User: My target is a helix-turn-helix domain protein from Bacillales, and my starting design is a nanobody. How does it sit on the target?

Target: MNYSKLRGLRVSRKISLQEMADAIGLKTAGGYLRIETGENKLDAKHLPVIAKMFDIDLNDLTREIFFEDKVEQCSNKSYHSA

Nanobody: QVQLQESGGGLVQAGGSLRLSCAASAASSSLHLMGWYRQAPGKERAAAAAASISGSIYAADSVKGRFTISRDNAKNTVYLQMNSLKPEDTAVYYCAAVRLSGTITEYWGQGTQVTVSS

Computed backbone of the complex, before any changes:
Amino acid sequence: MNYSKLRGLRVSRKISLQEMADAIGLKTAGGYLRIETGENKLDAKHLPVIAKMFDIDLNDLTREIFFEDKVEQCSNKSYHSA
Amino acid sequence: QVQLQESGGGLVQAGGSLRLSCAASAASSSLHLMGWYRQAPGKERAAAAAASISGSIYAADSVKGRFTISRDNAKNTVYLQMNSLKPEDTAVYYCAAVRLSGTITEYWGQGTQVTVSS
Repeated sequence: MNYSKLRGLRVSRKISLQEMADAIGLKTAGGYLRIETGENKLDAKHLPVIAKMFDIDLNDLTREIFFEDKVEQCSNKSYHSA
Repeated sequence: QVQLQESGGGLVQAGGSLRLSCAASAASSSLHLMGWYRQAPGKERAAAAAASISGSIYAADSVKGRFTISRDNAKNTVYLQMNSLKPEDTAVYYCAAVRLSGTITEYWGQGTQVTVSS
């Protein structure tokens, strides 16, 4: 799974970390940030809400975060949050 | 408890074809994504193709047009038709499935070897 795609979808739509946290019932932006970094696991119950926040259907969200189109696995976990 | 069983791997000459099958032991419609990853010698595991329970199809650019994925939801089985095989396709092919209920869970098969000789 590639949770870093969640960051790309959120940033491109100009949605804040706190707005996402509010939408899925988390108290803080940090709680949501840890989902985007892969530190916390994502519960499937949040996927429909996240899809609605991004204005895409659930199938498109599933493709973006579970199917990685890159031919090489990137094992480097040095991504930086924005 | 979901278990995945791959079959259909083997040795084939370049330009040839193979068909992989993967059956899930738990007959459940909750496997939202089923697909194939592959790991070439000395490389990291990479996605090859996947099919959602709703019929959406995903394929990596490196296999697009050569590999075709299909899914039989009634049998909880996914198939990978691999055509125009190249030596670069040599890898262990792993069946994978994702359950999108509760905590998101991934399941993995043991892998099947595909070897494409020049």

Advisor: Numbering each chain sequentially, CDR3 residue I104 nestles among target M1, L42, D43, A44, L47 and F66. Binder G102 makes a backbone hydrogen bond with target A44, and binder E106 bonds to the backbone of target M1. Binder L33, Y37 and L100 meet target F66, while binder A47, A50 and Y58 surround target F67. All structures and binding effects here come from computation, not measurement.

User: With that as the baseline, what happens to binding if the first trial introduces A50Y?

Advisor: Predicted binding stays put, so A50 remains. Alanine and tyrosine at this CDR2 position both rest against target F67. The nanobody shifts, bringing its Y37 against that ring too, but its I104 loses target M1. The gain and loss may cancel.

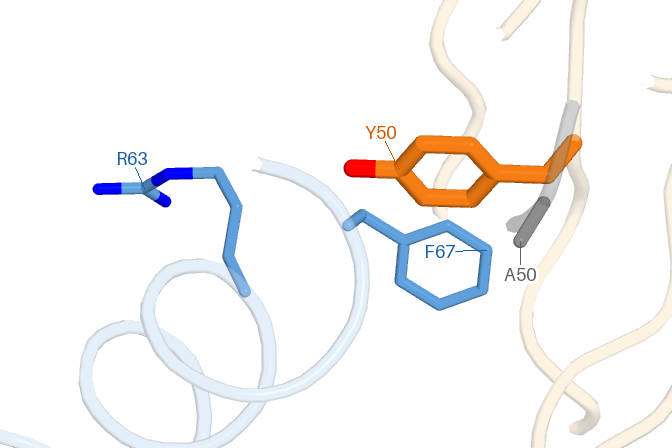
A50Y near target R63 and F67, with the old side chain gray, the new one orange and target residues blue. The close-ups each come from a single predicted structure, whose polar contacts are dashed; a bond that most other predictions lack is treated as absent in the text.

User: Would Y58F with I104R hurt the binder's grip?

Advisor: Yes, the pair is predicted to weaken binding and is dropped. In the baseline, CDR2's Y58 lies against target R63 and F67, and binder I104 fills a largely hydrophobic patch. Burying a charged arginine there could be costly, but the variant cannot be placed reliably, and neither change is tested alone.

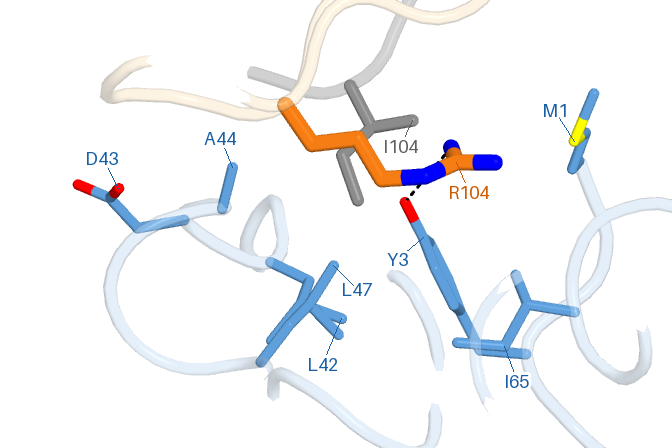
I104R among target M1, Y3, L42, D43, A44, L47 and I65.

User: How does S54T with T103W stack up against the baseline?

Advisor: Ahead of it in predicted binding, so both changes carry forward. CDR2 position 54 has no lasting target contact before or after. In CDR3, threonine reaches only target K41, whereas tryptophan spreads across target K41, L42 and D43, and the nanobody repositions. The broader surface may help, though this trial cannot separate the changes.

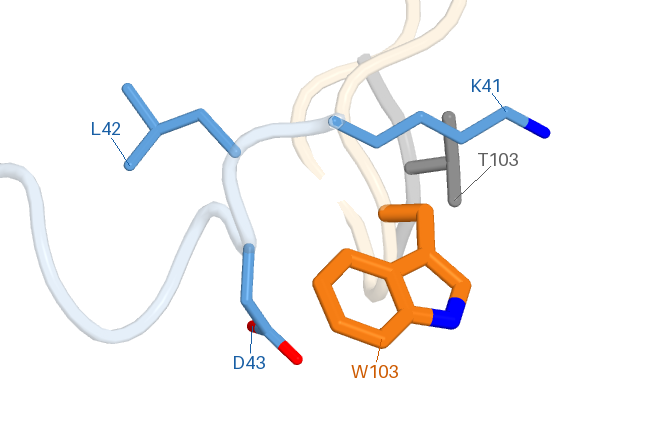
T103W beside target K41, L42 and D43.

User: Evaluate G102M, W103R and I104V together: better binder, worse binder, or equivalent?

Advisor: A worse binder, by prediction, so the baseline stands. These CDR3 positions hold target K41 through A44, partly by backbone hydrogen bonds. The variant has no dependable structure. Methionine might crowd that close approach, or arginine might repel target K41, but both are guesses.

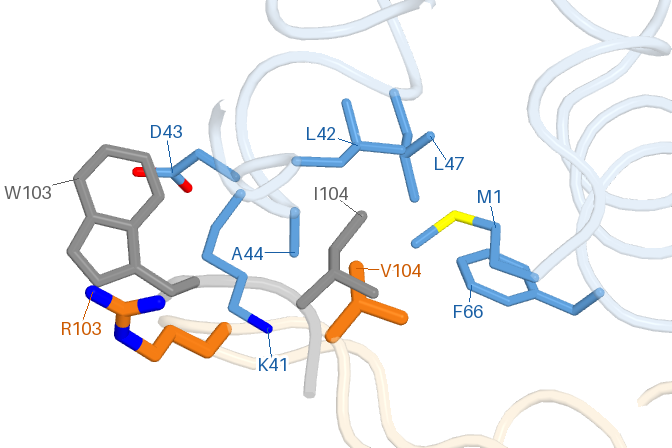
I104V and W103R with target M1, K41, L42, D43, A44, L47 and F66.

User: Is combining A50L, Y58S and T105P harmful or helpful?

Advisor: Very harmful, the prediction suggests, and none is kept. Beforehand, binder A50 meets target F67, binder Y58 meets target R63, and CDR3's T105 grazes target M1. The new contacts are uncertain. Serine removes an aromatic surface and proline restricts the backbone, either of which could matter.

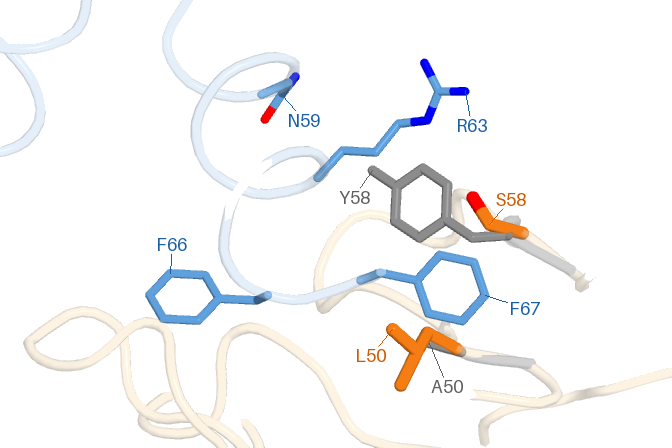
Y58S and A50L laid onto the earlier design's pose, near target N59, R63, F66 and F67.

User: What happens to binding with I104V alone?

Advisor: Predicted binding increases, and V104 joins the baseline. Valine keeps the backbone hydrogen bond with target L42 and still sits against target L42, A44 and F66, but gives up target M1, D43 and L47. These contacts do not explain the gain. The result does suggest that the earlier setback involving I104V depended on G102M, W103R or both.

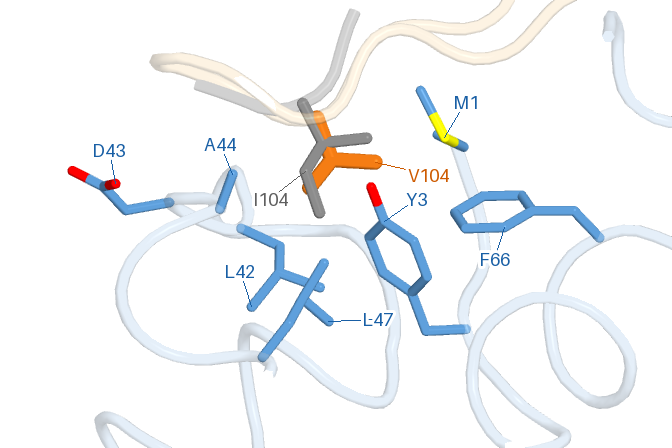
I104V among target M1, Y3, L42, D43, A44, L47 and F66.

User: Would H32F, L33I, S56K and I57L together loosen the grip?

Advisor: No, they are predicted to improve it greatly, and all enter the baseline. In CDR1, H32 only brushes target N59 and T62, whereas phenylalanine settles against both and target L58. Binder position 33 trades target F66 for target T62, R63 and F67.

In CDR2, S56 skims target N59, while lysine lies along it and forms a salt bridge with target D60. Binder position 57 makes no steady contact either way, and binder S52 gains a hydrogen bond to target N59. Fuller coverage of this helix and a complementary charge plausibly explain the gain, though no single change can claim it.

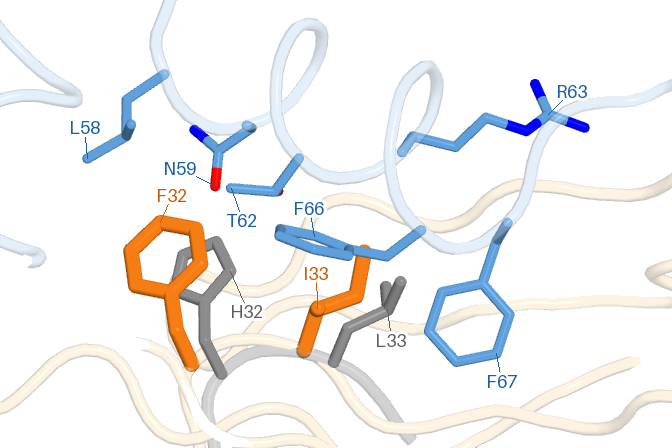
L33I and H32F with target L58, N59, T62, R63, F66 and F67.

User: How does I33Y compare with that baseline?

Advisor: Far behind it in predicted binding, so I33 stays. Isoleucine fits against target T62, R63 and F67, while tyrosine meets target F66 and F67. The nanobody moves, its F32 leaves target L58 and N59, and its framework G42 loses a backbone bond with target S75. The ring is probably too bulky to preserve the surrounding fit.

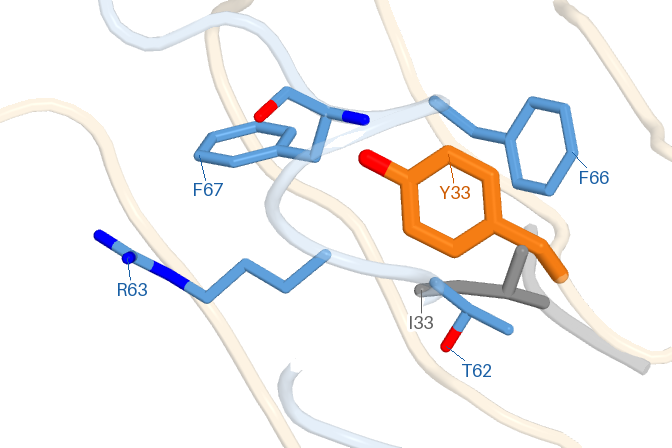
I33Y near target T62, R63, F66 and F67.

User: Do I33L, A96S and W103I make a better, worse or equivalent binder?

Advisor: A worse one, as modelled, and they are set aside. Binder L33 keeps target F67 but loses target T62 and R63. In CDR3, polar S96 gives up alanine's contact with target F67, and I103 holds target K41 and D43 without reaching L42. Binder E106 swaps packing against target M1 for a bond to its backbone. Thinner packing at several sites may add up.

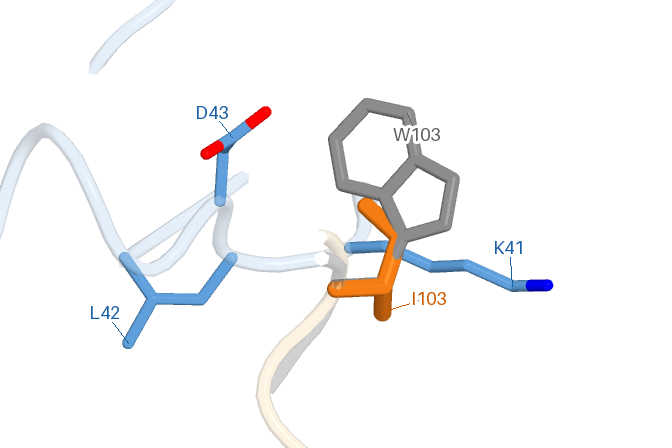
W103I beside target K41, L42 and D43.

User: Are M34R, T54I and K56Y harmful or helpful as a set?

Advisor: Apparently very harmful to computed binding, so the baseline holds. There, CDR1's M34 lightly touches target F67, binder T54 now hydrogen-bonds to target N59, and binder K56 pairs with target D60. No trustworthy arrangement emerges for the variant, but isoleucine lacks the hydroxyl and tyrosine the charge for those interactions. Arginine at the usually inward-facing position 34 might also disturb the fold.

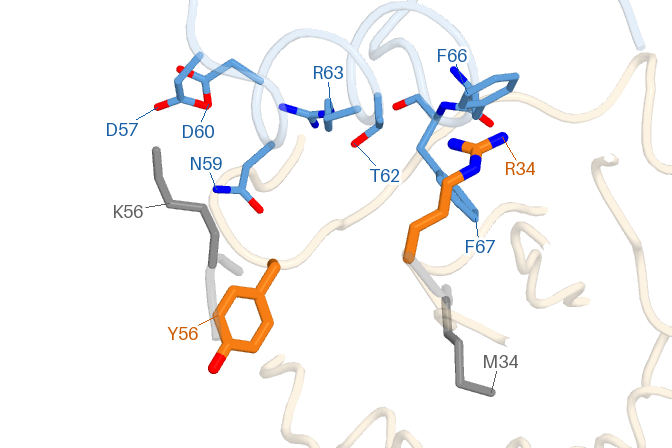
M34R and K56Y laid onto the earlier design's pose, with target D57, N59, D60, T62, R63, F66 and F67.

User: Suppose S52V, A96V, G102S and E106S go in. What happens to binding?

Advisor: Predicted binding drops sharply, and none is retained. CDR2's V52 still touches target N59 but loses serine's hydrogen bond, and CDR3's shorter S106 lets go of target M1. Binder V96 keeps target F67, and binder S102 keeps the backbone bond with target A44. Binder F32 and Y58 also stop packing against target N59, so a looser hold there is one possible cause.

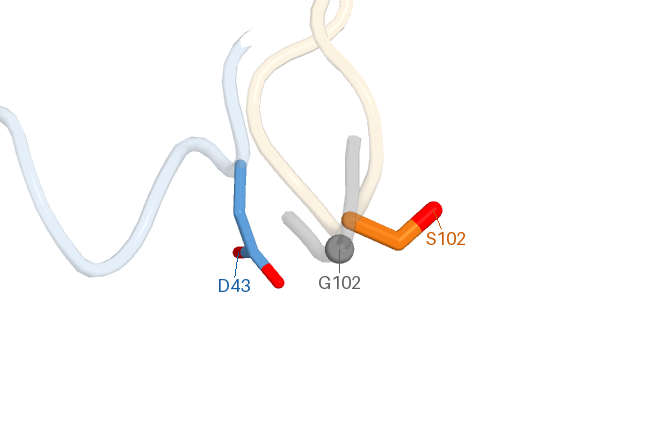
G102S near target D43.

User: Would I33N, G102D and E106D hurt the grip?

Advisor: Yes, they are expected to weaken it greatly, leaving the baseline as it is. Binder I33 normally lies against target T62, R63 and F67, while binder G102 and E106 meet target A44 and M1 respectively. Where the variant sits is unclear. Polar asparagine may suit the site poorly, and aspartate at 102 may repel target D43.

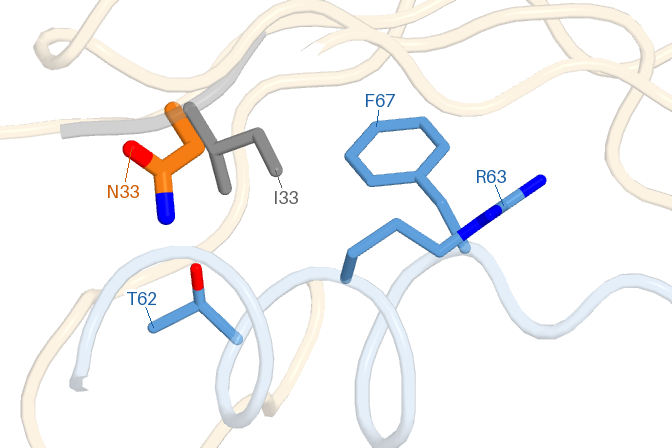
I33N laid onto the earlier design's pose, with target T62, R63 and F67.

User: Where does a variant with G35I, K56R, S101W and T105L stand against the baseline?

Advisor: Far behind in predicted binding, so it is discarded. Binder G35, S101 and T105 only graze target F67, A44 and M1 respectively, and each becomes much larger. Arginine preserves the charge that binder K56 offers target D60. Crowding is plausible, since light contact need not mean spare room, but there is no reliable structure to confirm it.

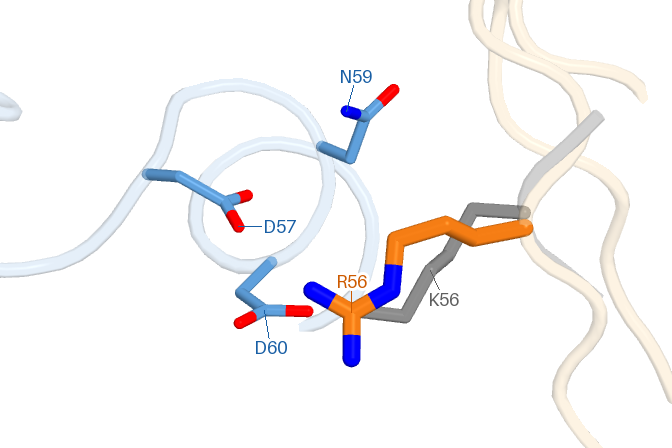
K56R laid onto the earlier design's pose, near target D57, N59 and D60.

User: Evaluate G35H with V98I: better, worse or equivalent?

Advisor: A much worse binder in the prediction, so neither stays. CDR1's H35 presses on target F67, which glycine only skims, and CDR3's I98 adds that ring to valine's contact with target F66. The nanobody shifts, gaining contacts with target E68 and C74, but its F32 loses target L58, N59 and T62. Extra bulk around target F67 seems to lever CDR1 off the helix.

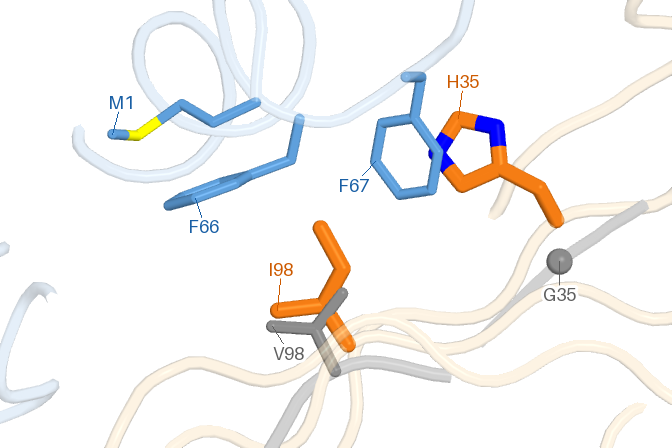
V98I and G35H with target M1, F66 and F67.

User: Is Y58L with T105V harmful or helpful?

Advisor: Strongly harmful, according to the prediction, and the pair is dropped. In the baseline, binder Y58 rests on target N59 and R63 and hydrogen-bonds to the backbones of target N59 and D60, as well as the latter's side chain. Binder T105 just brushes target M1. Position 58 has more to lose, but the variant's placement is unresolved.

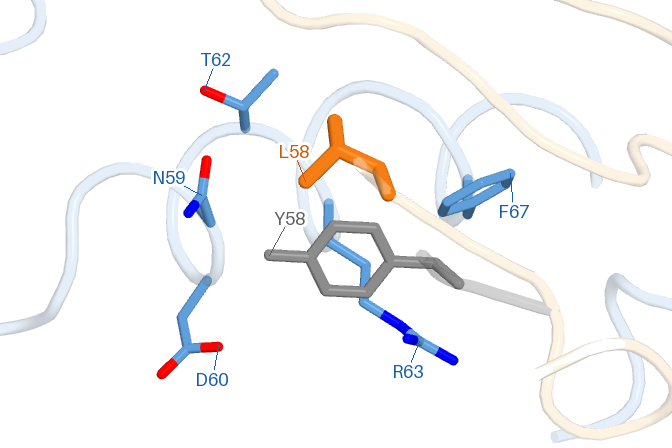
Y58L with target N59, D60, T62, R63 and F67.

User: What happens to binding with only Y58L?

Advisor: Computed binding falls steeply, so Y58 stays. Leucine touches target R63 and F67 but makes none of tyrosine's hydrogen bonds. The nanobody moves, and framework contacts with target E72, Q73 and S75 disappear. This change is enough for a large loss, probably because tyrosine's ring and hydroxyl together help set the binder's orientation.

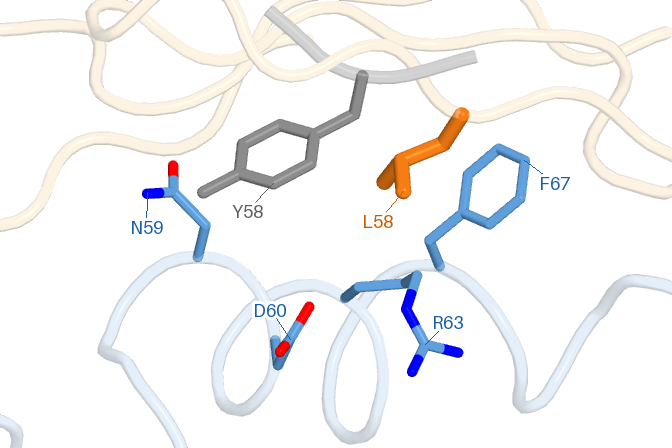
Y58L near target N59, D60, R63 and F67.

User: Would W103T, V104I and E106M weaken the hold on the target?

Advisor: No, they are predicted to strengthen it, and they become part of the baseline. Binder T103 only grazes target K41, giving up tryptophan's broad contact. Binder I104 adds target D43 but loses target M1 and the backbone bond with target L42. Binder position 106 moves from target M1 to F66, and binder T54 gains packing against target N59. Methionine should suit an aromatic neighbour better than glutamate does, though its contribution is not isolated.

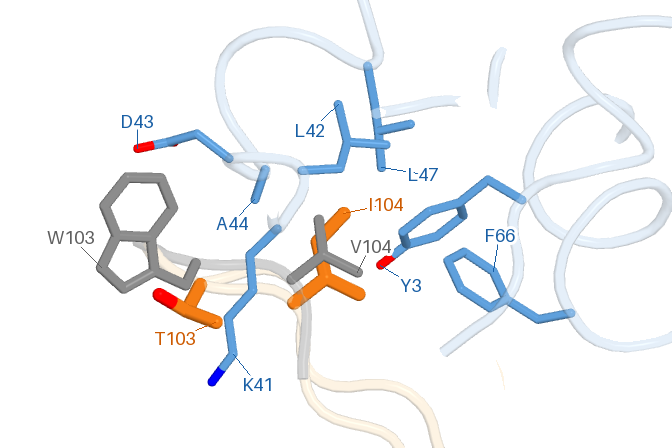
V104I and W103T among target Y3, K41, L42, D43, A44, L47 and F66.

User: How does T103W alone stack up against this baseline?

Advisor: Roughly level in predicted binding, so T103 remains. Tryptophan again covers target K41, L42 and D43, and binder I104 regains its backbone bond with target L42. However, binder K56 loses a salt bridge with target D57, which may offset those gains.

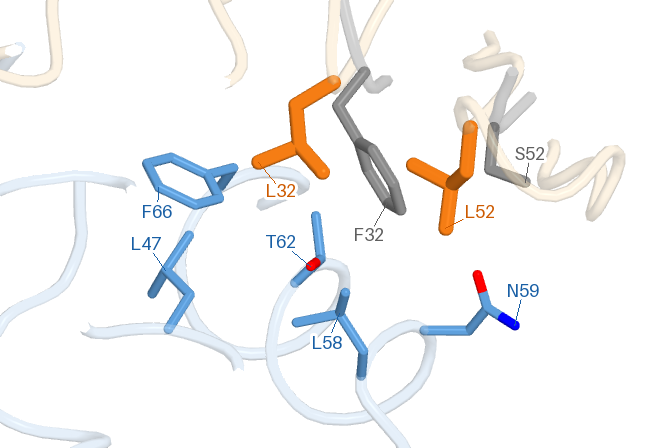
T103W beside target K41, L42 and D43.

User: Before that T103W trial comes another from the same baseline, F32L with S52L. Better, worse or equivalent?

Advisor: Much worse, as modelled, so neither is kept. Binder L32 retains target T62 but loses phenylalanine's contacts with target L58 and N59. Binder L52 touches target N59 and T62 without serine's hydrogen bond. The nanobody shifts, gaining a backbone bond with target L42 but losing I33's contact with target R63 and framework bonds to target E72 and S75. Either change could loosen the fit on the helix.

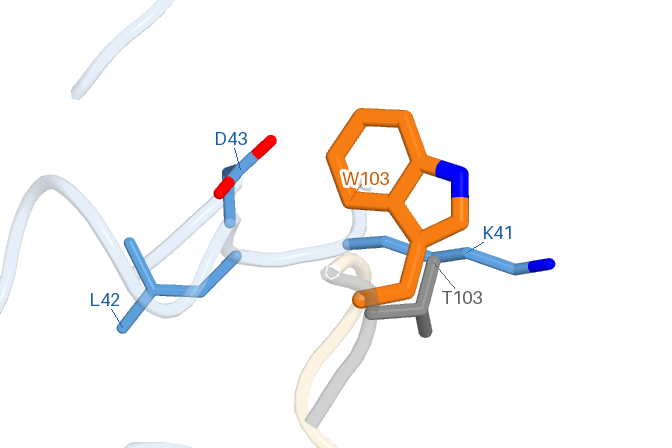
T103W with target K41, L42 and D43.

User: Which design is best overall?

Advisor: The one carrying H32F, L33I, S54T, S56K, I57L and E106M. It is predicted to bind far better than the start, with a confidently modelled interface.

Final design: QVQLQESGGGLVQAGGSLRLSCAASAASSSLFIMGWYRQAPGKERAAAAAASITGKLYAADSVKGRFTISRDNAKNTVYLQMNSLKPEDTAVYYCAAVRLSGTITMYWGQGTQVTVSS

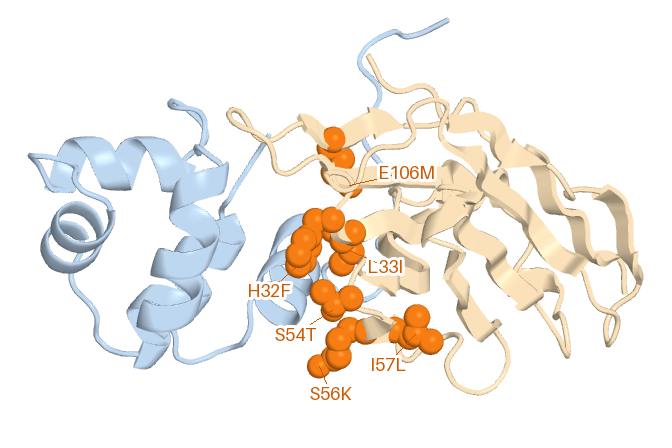
The whole final complex, with the target pale blue, the binder pale orange and side chains that differ from the start as orange spheres.

User: What does this target want from a binder?

Advisor: The predictions favor close coverage of the target helix from L58 to R63: aromatic F32 and branched I33 for packing, small hydroxyl-bearing S52 and T54 for target N59, and positive K56 for target D57 and D60. Binder Y58 supplies both packing and hydrogen bonds. Single changes support I33 and Y58 most directly, while the others rest on grouped changes.

Around target F66 and F67, they favor the binder's small G35 and A96 alongside Y37, V98 and M106. Near target L42 to L47, they favor backbone bonding from binder G102 and valine or isoleucine at 104, with threonine or tryptophan accepted at 103.

They disfavor tyrosine at binder position 33 and leucine at 58. With less certainty about individual causes, they also argue against bulk at 35, new charges at 102 to 104, and removing the polar groups that hold target N59 and D60.